A lone tryptophan sits in a loop at the centre of this site, a broad aromatic surface with charged residues crowding in from the helices on either side. The target is a putative orphan protein annotated as a putative insertion sequence, from bacteria, and the binder is a nanobody. Both chains are numbered sequentially, so the nanobody positions follow no antibody scheme.

Target sequence: MASTLSLPLLLKELRLPAIAKAWPDIALKAVKEQWEPELFLAQLCEIEATHRQEVRLKRLLKESQLPIGKQLSQYDFSEVVGISAVQVKRKASE

Starting binder sequence: QVQLQESGGGLVQAGGSLRLSCAASGNIFGTNIMGWYRQAPGKEREFVAAIESDGRAHYADSVKGRFTISRDNAKNTVYLQMNSLKPEDTAVYYCASLSSDYWGQGTQVTVSS

This is the structural model for those sequences.
């Protein structure tokens, strides 16, 4: 017989943890909303792909040793802080 | 933070057409499946159509052949062309990101006989 593994064990073996968590709720939605089987599969695959991108991003940020908040501060923080600092200095000099 | 804004709703006579638009603000990465739902008074929200990032479309049986979903990834916008409208199509239409559970505020479509 080709498969003796249950679905939870197969999903673990295939390293599909986001599908393993989400599929019961997505299956219920698919039945209720009468989705085509292809849409159901596409939705599950998108969920897993998104999870893998999140995991990859977290690993890359950890390897760079830069916190996510620090990178966002570098992108926009100087403009926001600059506007606030100018306003504070202007009021203080009055 | 992603926000979805629908437009193009209104009042139309049966047999008429409307085109709904859904503009996403913020970043939507190109893997999102986008969709349209609708809710008529006193009924549960129901699936209308969905479109994958590569343009593959899916439809509820009640709208096949009459509605066409499309997307413009460069403009981060999804469209619903609604032809041969029936009074039964009267509802608030919502744009959604199916995988990310983001929803728009809805746009009213009213089809008069």
């Amino acid at each position: 017989m080709a498969s003796t593994l249950s679905l939870p064990l197969l999903l673990k073996e295939l390293r599909l943890p986001a599908i393993a968590k989400a599929w019961p709720d997505i299956a219920l939605k698919a039945v209720k909303e009468q989705w085509e089987p292809e849409l159901f599969l596409a939705q599950l695959c998108e969920i897993e792909a998104t999870h893998r991108q999140e995991v990859r991003l977290k690993r890359l940020l950890k390897e760079s040793q830069l916190p996510i908040g620090k990178q966002l501060s570098q992108y926009d923080f100087s403009e926001v802080v600059g506007i606030s600092a100018v306003q504070v200095k202007r009021k203080a000099s009055e | 933070q992603v926000q979805l804004q629908e437009s193009g709703g209104g009042l139309v006579q049966a047999g008429g057409s409307l085109r709904l638009s859904c503009a996403a603000s913020g970043n939507i990465f190109g893997t999102n499946i986008m969709g349209w739902y609708r809710q008529a008074p006193g009924k549960e929200r129901e699936f209308v159509a969905a479109i994958e990032s590569d343009g593959r479309a899916h439809y509820a049986d009640s709208v096949k052949g009459r509605f066409t979903i499309s997307r413009d990834n460069a403009k981060n916008t999804v469209y619903l062309q609604m032809n041969s409208l029936k009074p039964e199509d009267t509802a608030v239409y919502y744009c959604a990101s199916l995988s990310s559970d983001y929803w728009g505020q809805g746009t009213q479509v009213t089809v008069s006989s």

The tryptophan is target W35. Around it lie target lysines K29 and K32, the glutamates E33, E36, E38 and E46, and a less polar patch formed by L39 and A42. In the starting model, binder F47 and L98 lie against W35 and L39, and binder A50 also covers L39. Binder E44 forms a salt bridge with target K32, and binder K64 forms one with target E36. Binder Y37 hydrogen-bonds to target E33. All structures here are modelled, and every effect on binding is a computational call, drawn from how a structure prediction model scores the interface; nothing is measured. Each variant is compared with the working design, meaning the best one so far.

The first variant carries N32L+I33V, two neighbouring swaps in CDR1. Binder N32 makes a backbone hydrogen bond to target E46, and I33 rests against target A42, Q43 and E46. When you put N32L+I33V into the binder, predicted affinity for the target falls a long way, and the working design is kept. The model does not settle on a placement for the variant, so there are no new contacts to read. Valine is smaller than isoleucine and may fill the space by A42 less well, but the pair does not show which swap matters.

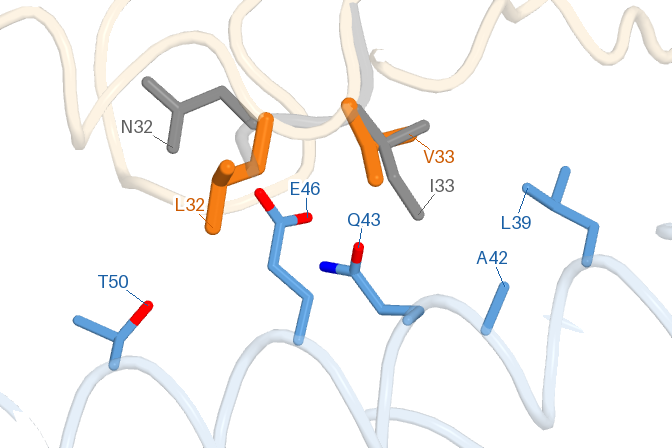
N32L+I33V laid onto the earlier design's pose near target L39, A42, Q43, E46 and T50, with old side chains gray, new ones orange and target residues blue. Dashes in these pictures mark polar contacts in a single prediction; only those that persist from model to model count as bonds in the text.

The next variant is H58F, in CDR2. Binder H58 hydrogen-bonds to target E36 and lies over target E38 and L39. The H58F variant is set against the working design, and its predicted binding is far inferior, so H58 stays. Again the modelled pose is unreliable. Phenylalanine cannot replace the histidine's hydrogen bond to E36, though whether that is the cause remains open.

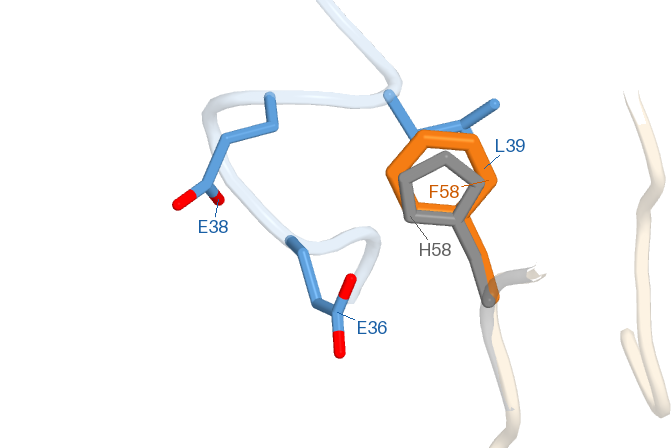
H58F laid onto the earlier design's pose, with target E36, E38 and L39.

T31L+S99G pairs a CDR1 swap with one in CDR3. Binder T31 only grazes target E46, while S99 hydrogen-bonds to that same glutamate. For the T31L+S99G variant, predicted target affinity is lower than the working design's, and neither swap is kept. The nanobody takes up a different pose, in which L31 brushes target E54 and G99 lies loosely near A49, T50, Q53 and E54. Glycine has no side chain with which to bond E46, a plausible part of the loss.

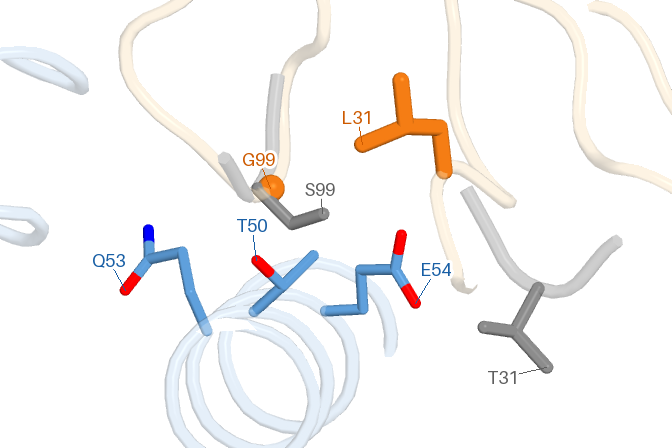
T31L+S99G, with the old binder laid onto the new pose, beside target T50, Q53 and E54.

T31W+L98I also joins CDR1 to CDR3. T31 has its slight contact with target E46; L98 covers target W35 and L39 and makes a backbone hydrogen bond to Q43. Predicted affinity for the T31W+L98I variant goes down sharply, and the working design stands. No dependable contacts emerge for either new residue. Tryptophan is far bulkier than threonine and may not fit, but the joint result cannot separate it from L98I.

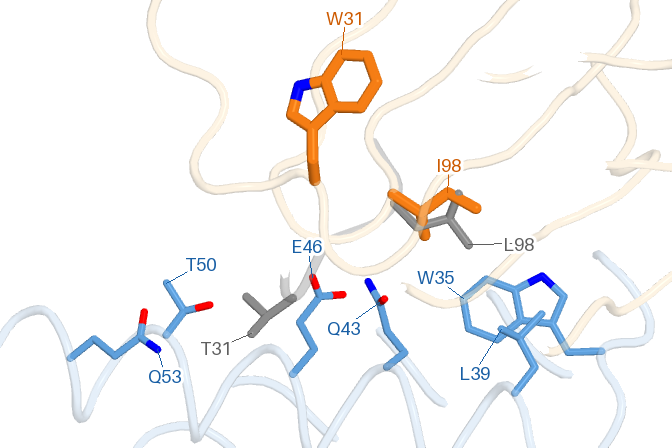
T31W+L98I laid onto the earlier design's pose, with target W35, L39, Q43, E46, T50 and Q53.

I33V+R56F brings back the valine, this time with a CDR2 swap. I33 rests on target A42, Q43 and E46, and binder R56 lies along target E38. If I33V+R56F is engineered into this binder, the target is predicted to find it a much looser partner, so both original residues remain. The variant has no trustworthy placement. Phenylalanine removes a positive charge from beside a glutamate, which may hurt, although I33V could contribute as well.

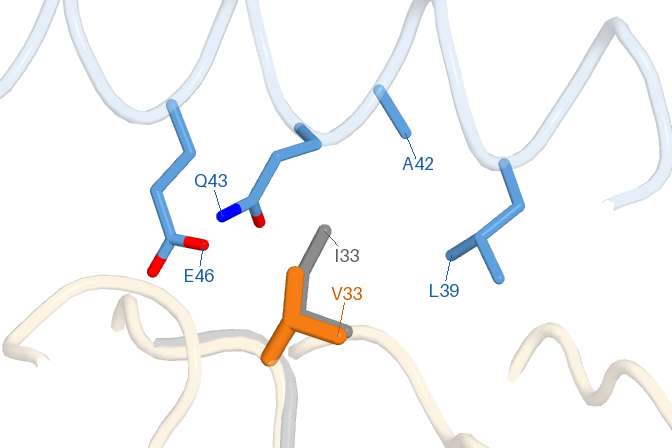
I33V from the I33V+R56F variant laid onto the earlier design's pose, with target L39, A42, Q43 and E46.

F29S+N32P returns to CDR1. Binder F29 has no lasting contact with the target, and N32 makes its backbone hydrogen bond to E46. Per the model, F29S+N32P probably enhances recognition of the target, and both swaps are carried forward. The pose shifts: S29 still has no lasting contact and P32 just skims E46, while L98 now also lies against target Q43 and S100 hydrogen-bonds to target K29. Proline stiffens the backbone, which may help hold CDR1 in a suitable shape, but the benefit belongs to the pair.

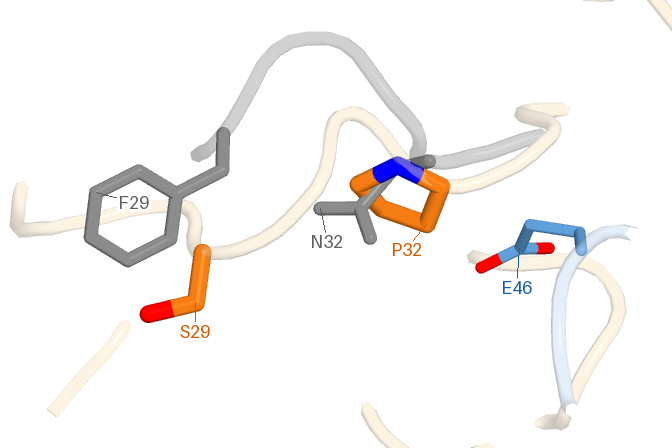
F29S+N32P, with the old binder laid onto the new pose, near target E46.

P32L+S100D is tried on this new working design. P32 has its slight contact with E46, and S100 has its hydrogen bond to K29. When you put P32L+S100D into the binder, predicted affinity for the target falls steeply, and both swaps are dropped. The model gives no firm position for either residue. An aspartate near a lysine looks favourable by charge, so charge does not account for the result, and the contacts cannot either.

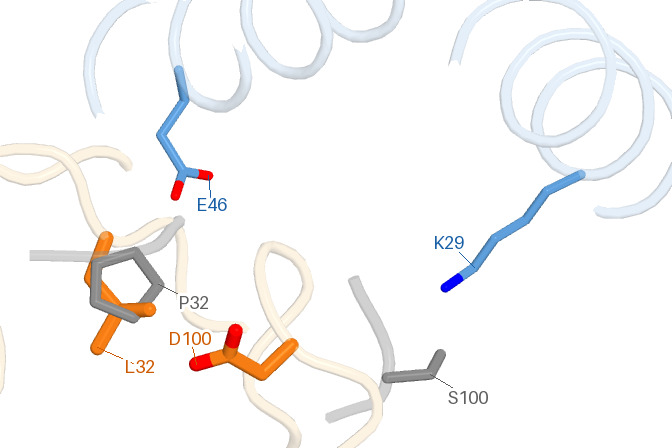
P32L+S100D laid onto the earlier design's pose, with target K29 and E46.

P32K tests the same CDR1 position alone. P32 only skims target E46, a residue whose negative charge might be expected to welcome a lysine. The P32K variant is set against the working design, and its predicted binding is far inferior; proline stays. No reliable pose forms. Opposite charge evidently does not suffice in the model, and the loss of proline's stiffness is a possible reason.

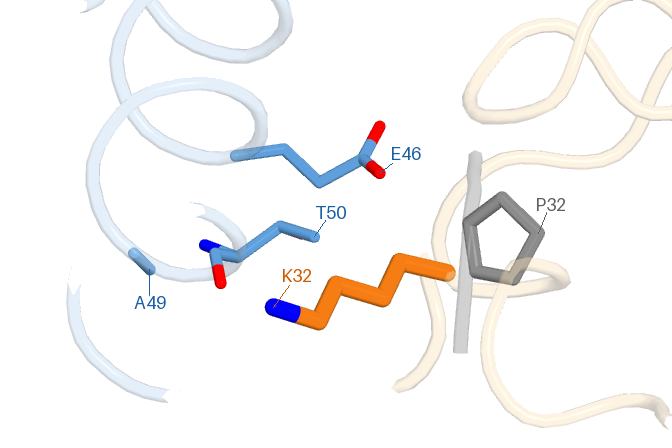
P32K laid onto the earlier design's pose, with target E46, A49 and T50.

L98I now appears by itself. In the working design, L98 lies against target W35, L39 and Q43 and makes a backbone hydrogen bond to K29. For the L98I variant, predicted target affinity is lower than the working design's, and leucine is retained. After a shift in pose, I98 keeps L39 and Q43 and has backbone hydrogen bonds to both K29 and Q43, but it no longer covers W35, and S100 loses its bond to K29. Isoleucine is as greasy as leucine but branched differently, so shape, rather than polarity, is the likelier cause.

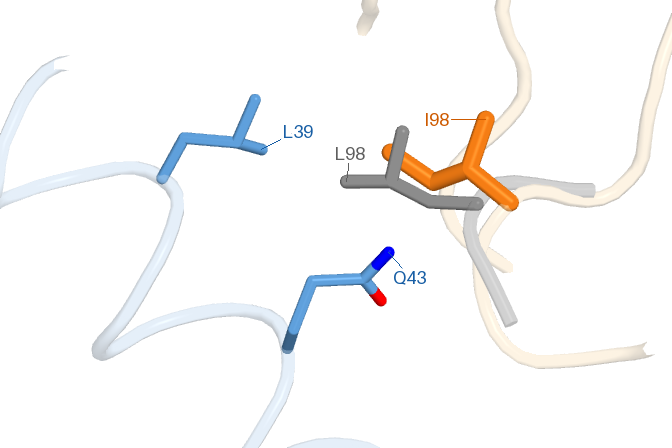
L98I, with the old binder laid onto the new pose, beside target L39 and Q43.

S29L+E52L changes CDR1 and CDR2 together. S29 has no lasting target contact, while binder E52 rests against target A42. Predicted affinity for the S29L+E52L variant goes up, and both leucines join the working design. L29 still has no lasting contact, L52 stays against A42, and Y37 gains a hydrogen bond to target K29. An uncharged, greasy side chain is a more natural neighbour for alanine than glutamate is, though S29L may share in the gain.

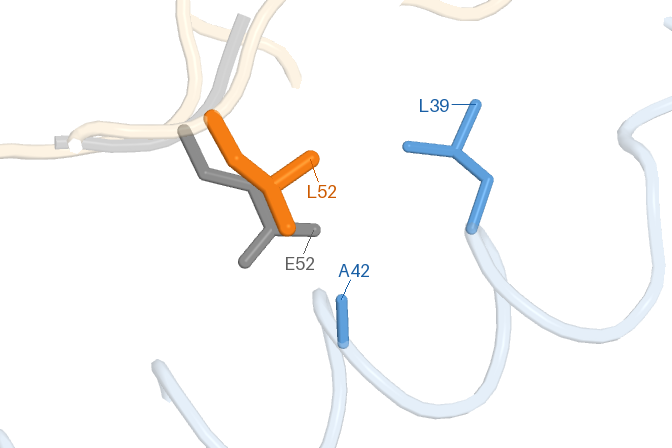
E52L from the S29L+E52L variant, with target L39 and A42.

H58F comes up again, now in a binder that also carries L29, P32 and L52. Here H58 hydrogen-bonds to target E36 and lies over E36, E38 and L39. If H58F is engineered into this binder, the target is predicted to find it a tighter partner, and F58 is carried forward. The ring still covers E36, E38 and L39, but the bond to E36 is gone, and a pose shift also costs I33 a backbone hydrogen bond to E46. Phenylalanine's greasy ring may suit L39 better. The same swap fails in the starting binder, so its value depends on the surrounding sequence, and the contacts do not show which earlier change makes the difference.

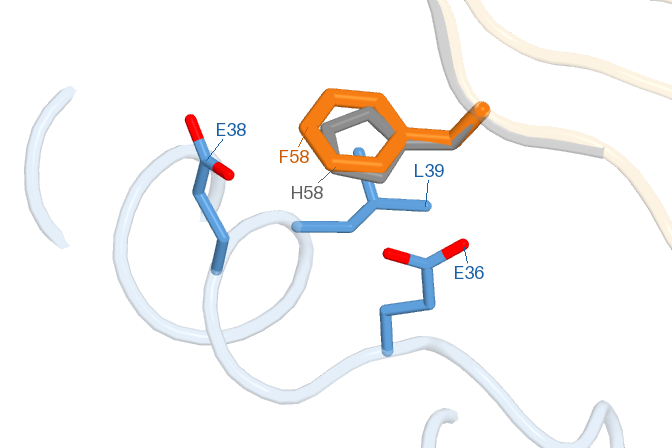
H58F in the later background, with the old binder laid onto the new pose, beside target E36, E38 and L39.

S99L+S100N alters two adjacent CDR3 residues. S99 only skims target Q43, and S100 hydrogen-bonds to target K29. Per the model, S99L+S100N probably leaves recognition of the target intact; with no gain, the working design is unchanged. L99 now lies against target I26 and Q43, and N100 keeps the bond to K29. Asparagine, like serine, is small and polar, which may be why that contact survives.

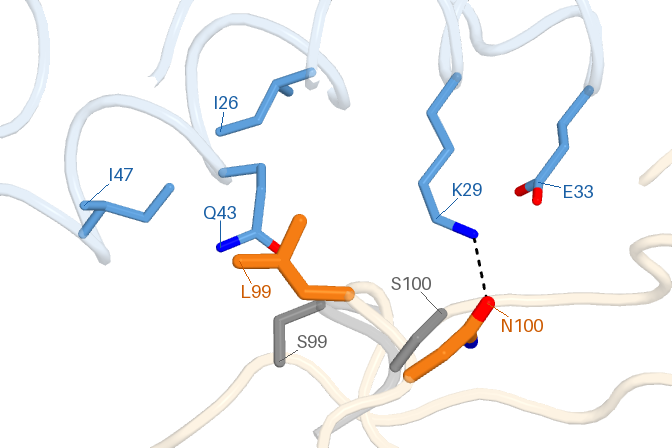
S99L+S100N, with target I26, K29, E33, Q43 and I47.

S99L is then taken alone, with S100 left in place. S99 again has just its light touch on Q43. When you put S99L into the binder, predicted affinity for the target falls, and serine stays. L99 gains the same contacts with I26 and Q43 as in the pair, but the pose shifts and binder L29 loses its contact with target T50. That loss may outweigh what the leucine gains; why S100N offsets it is not clear from the contacts.

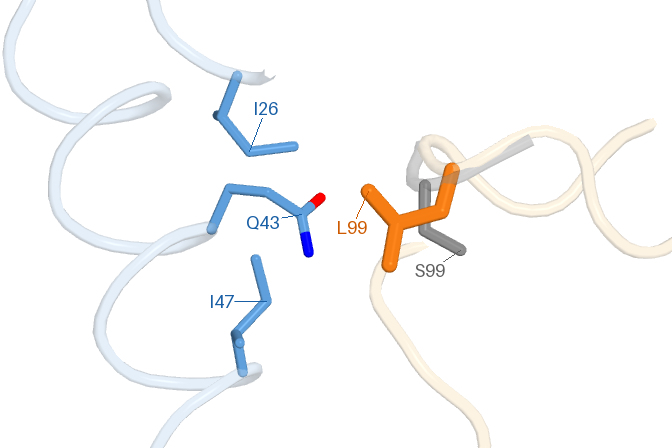
S99L, with target I26, Q43 and I47.

G30L+F58Y combines CDR1 and CDR2. Binder G30 makes a backbone hydrogen bond to target Q53, and F58 covers E36, E38 and L39. The G30L+F58Y variant is set against the working design, and its predicted binding is far inferior, so neither swap is kept. Y58 holds its predecessor's contacts and adds a hydrogen bond to E38, but L30 has no lasting contact, and both L29's contact with T50 and Y37's bond to K29 disappear. Glycine is the smallest residue, and a bulkier one may crowd this spot, though the tyrosine is not cleared.

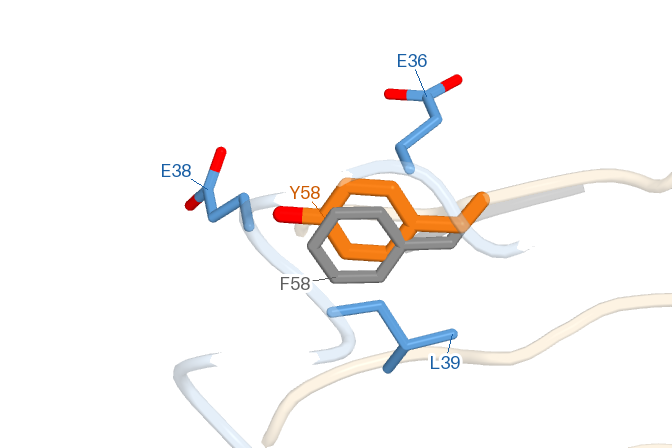
F58Y from the G30L+F58Y variant, with target E36, E38 and L39.

G30Q+D101W puts a polar residue at position 30 and a large aromatic one in CDR3. G30 has its backbone bond to Q53, and D101 scarcely meets target R90. For the G30Q+D101W variant, predicted target affinity is much lower than the working design's, and both swaps are dropped. W101 lies against target K29 and W35, yet Q30 has no lasting contact, and the L29 and Y37 contacts with T50 and K29 are lost again. Crowding at position 30 could explain this too, but D101W is an equal suspect.

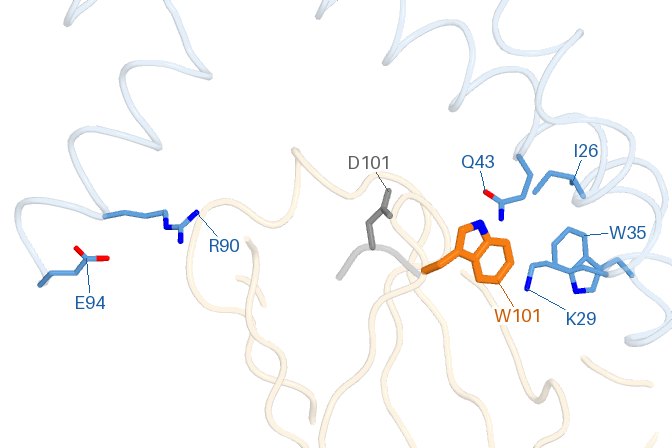
D101W from the G30Q+D101W variant, with target I26, K29, W35, Q43, R90 and E94.

S100Q+Y102G stays within CDR3. S100 hydrogen-bonds to K29, and Y102 scarcely meets R90. Predicted affinity for the S100Q+Y102G variant goes down, and the working design holds. Q100 merely skims T50 and G102 has no lasting contact; S99 gains a hydrogen bond to E46, but Y37 also loses its bond to K29. Glutamine is polar but longer than serine, and may not fit where serine does.

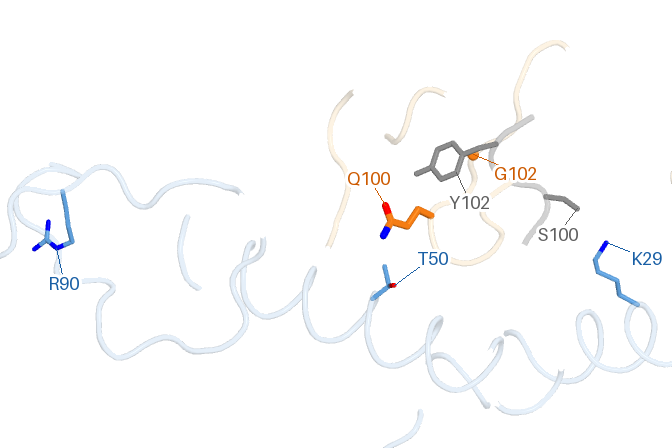
S100Q+Y102G, with target K29, T50 and R90.

S100E+Y102H tries an acid and a smaller ring at the same two positions. The old contacts are again S100's bond to K29 and Y102's faint touch on R90. If S100E+Y102H is engineered into this binder, the target is predicted to find it a looser partner, and neither swap is adopted. Both new residues lack lasting contacts, and I33 comes away from L39. Glutamate has the right charge for K29 but is larger than serine, so size may matter more here than charge.

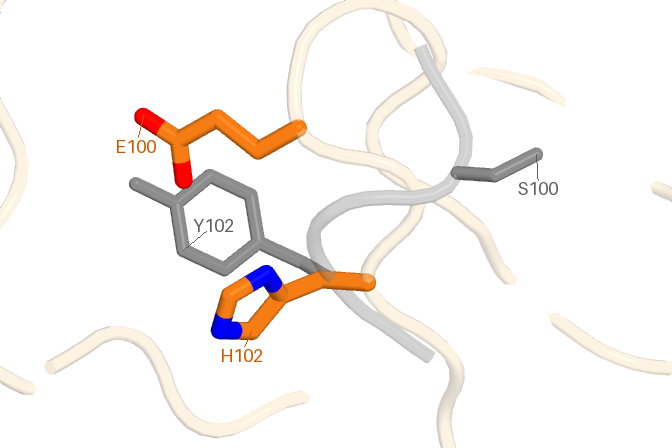
S100E+Y102H, with the old binder laid onto the new pose and no target residue close enough to be drawn.

S53R adds a long, positively charged side chain in CDR2, where S53 has no lasting contact with the target. Per the model, S53R probably impairs recognition of the target, and serine remains. R53 has no lasting contact either, although the pose shifts. The contacts do not explain the loss.

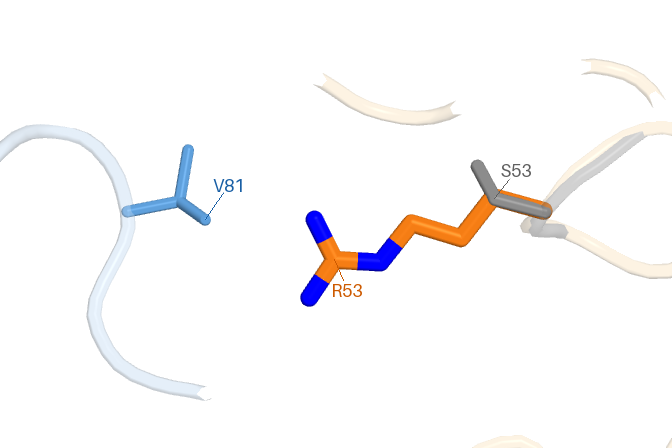
S53R, with the old binder laid onto the new pose, near target V81.

The best design is therefore the one carrying F29L, N32P, E52L and H58F relative to the start, and its predicted binding is far better than the starting binder's. Confidence in its modelled interface is moderate.

Final binder sequence: QVQLQESGGGLVQAGGSLRLSCAASGNILGTPIMGWYRQAPGKEREFVAAILSDGRAFYADSVKGRFTISRDNAKNTVYLQMNSLKPEDTAVYYCASLSSDYWGQGTQVTVSS

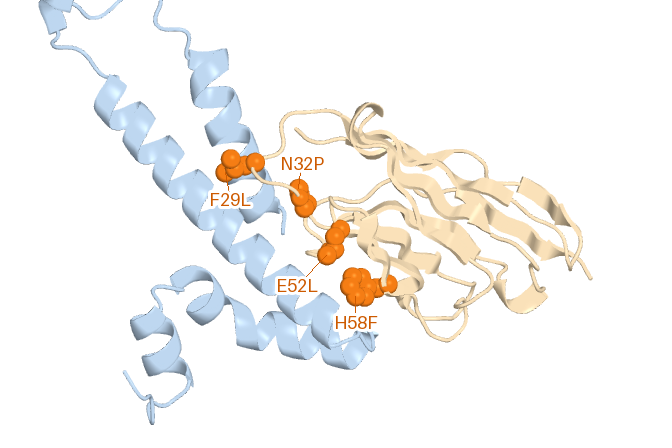
The whole final complex, with the target pale blue, the binder pale orange and the side chains that differ from the start shown as orange spheres.

What this target wants, as far as the predictions go, is a greasy centre within a ring of matched charges. Around W35, L39 and A42, they favor nonpolar binder side chains: L98, F47, I33, L52 and F58. L98 is the best supported, since L98I alone weakens predicted binding. I33V appears only in losing pairs, so the case for isoleucine is suggestive. F58 helps only in the later background, and E52L is credited only together with S29L, whose leucine lies against T50, E54 and Q87 in the final model.

At the rim, charges pair off: binder E44 with target K32, K64 with E36, and R56 with E38. The first two, like Y37 and F47, are never varied, so their importance is inferred from contacts alone. Near K29, a small polar residue at binder position 100 looks suitable; serine works, asparagine is tolerated alongside S99L, and the larger or acidic replacements all occur in losing pairs.

In CDR1, the predictions favor proline at 32, where lysine alone is costly, and glycine at 30, though both G30 swaps come with a partner. They advise against leucine at 99 on its own and arginine at 53. Above all, they favor retesting a swap once its surroundings change, as position 58 shows.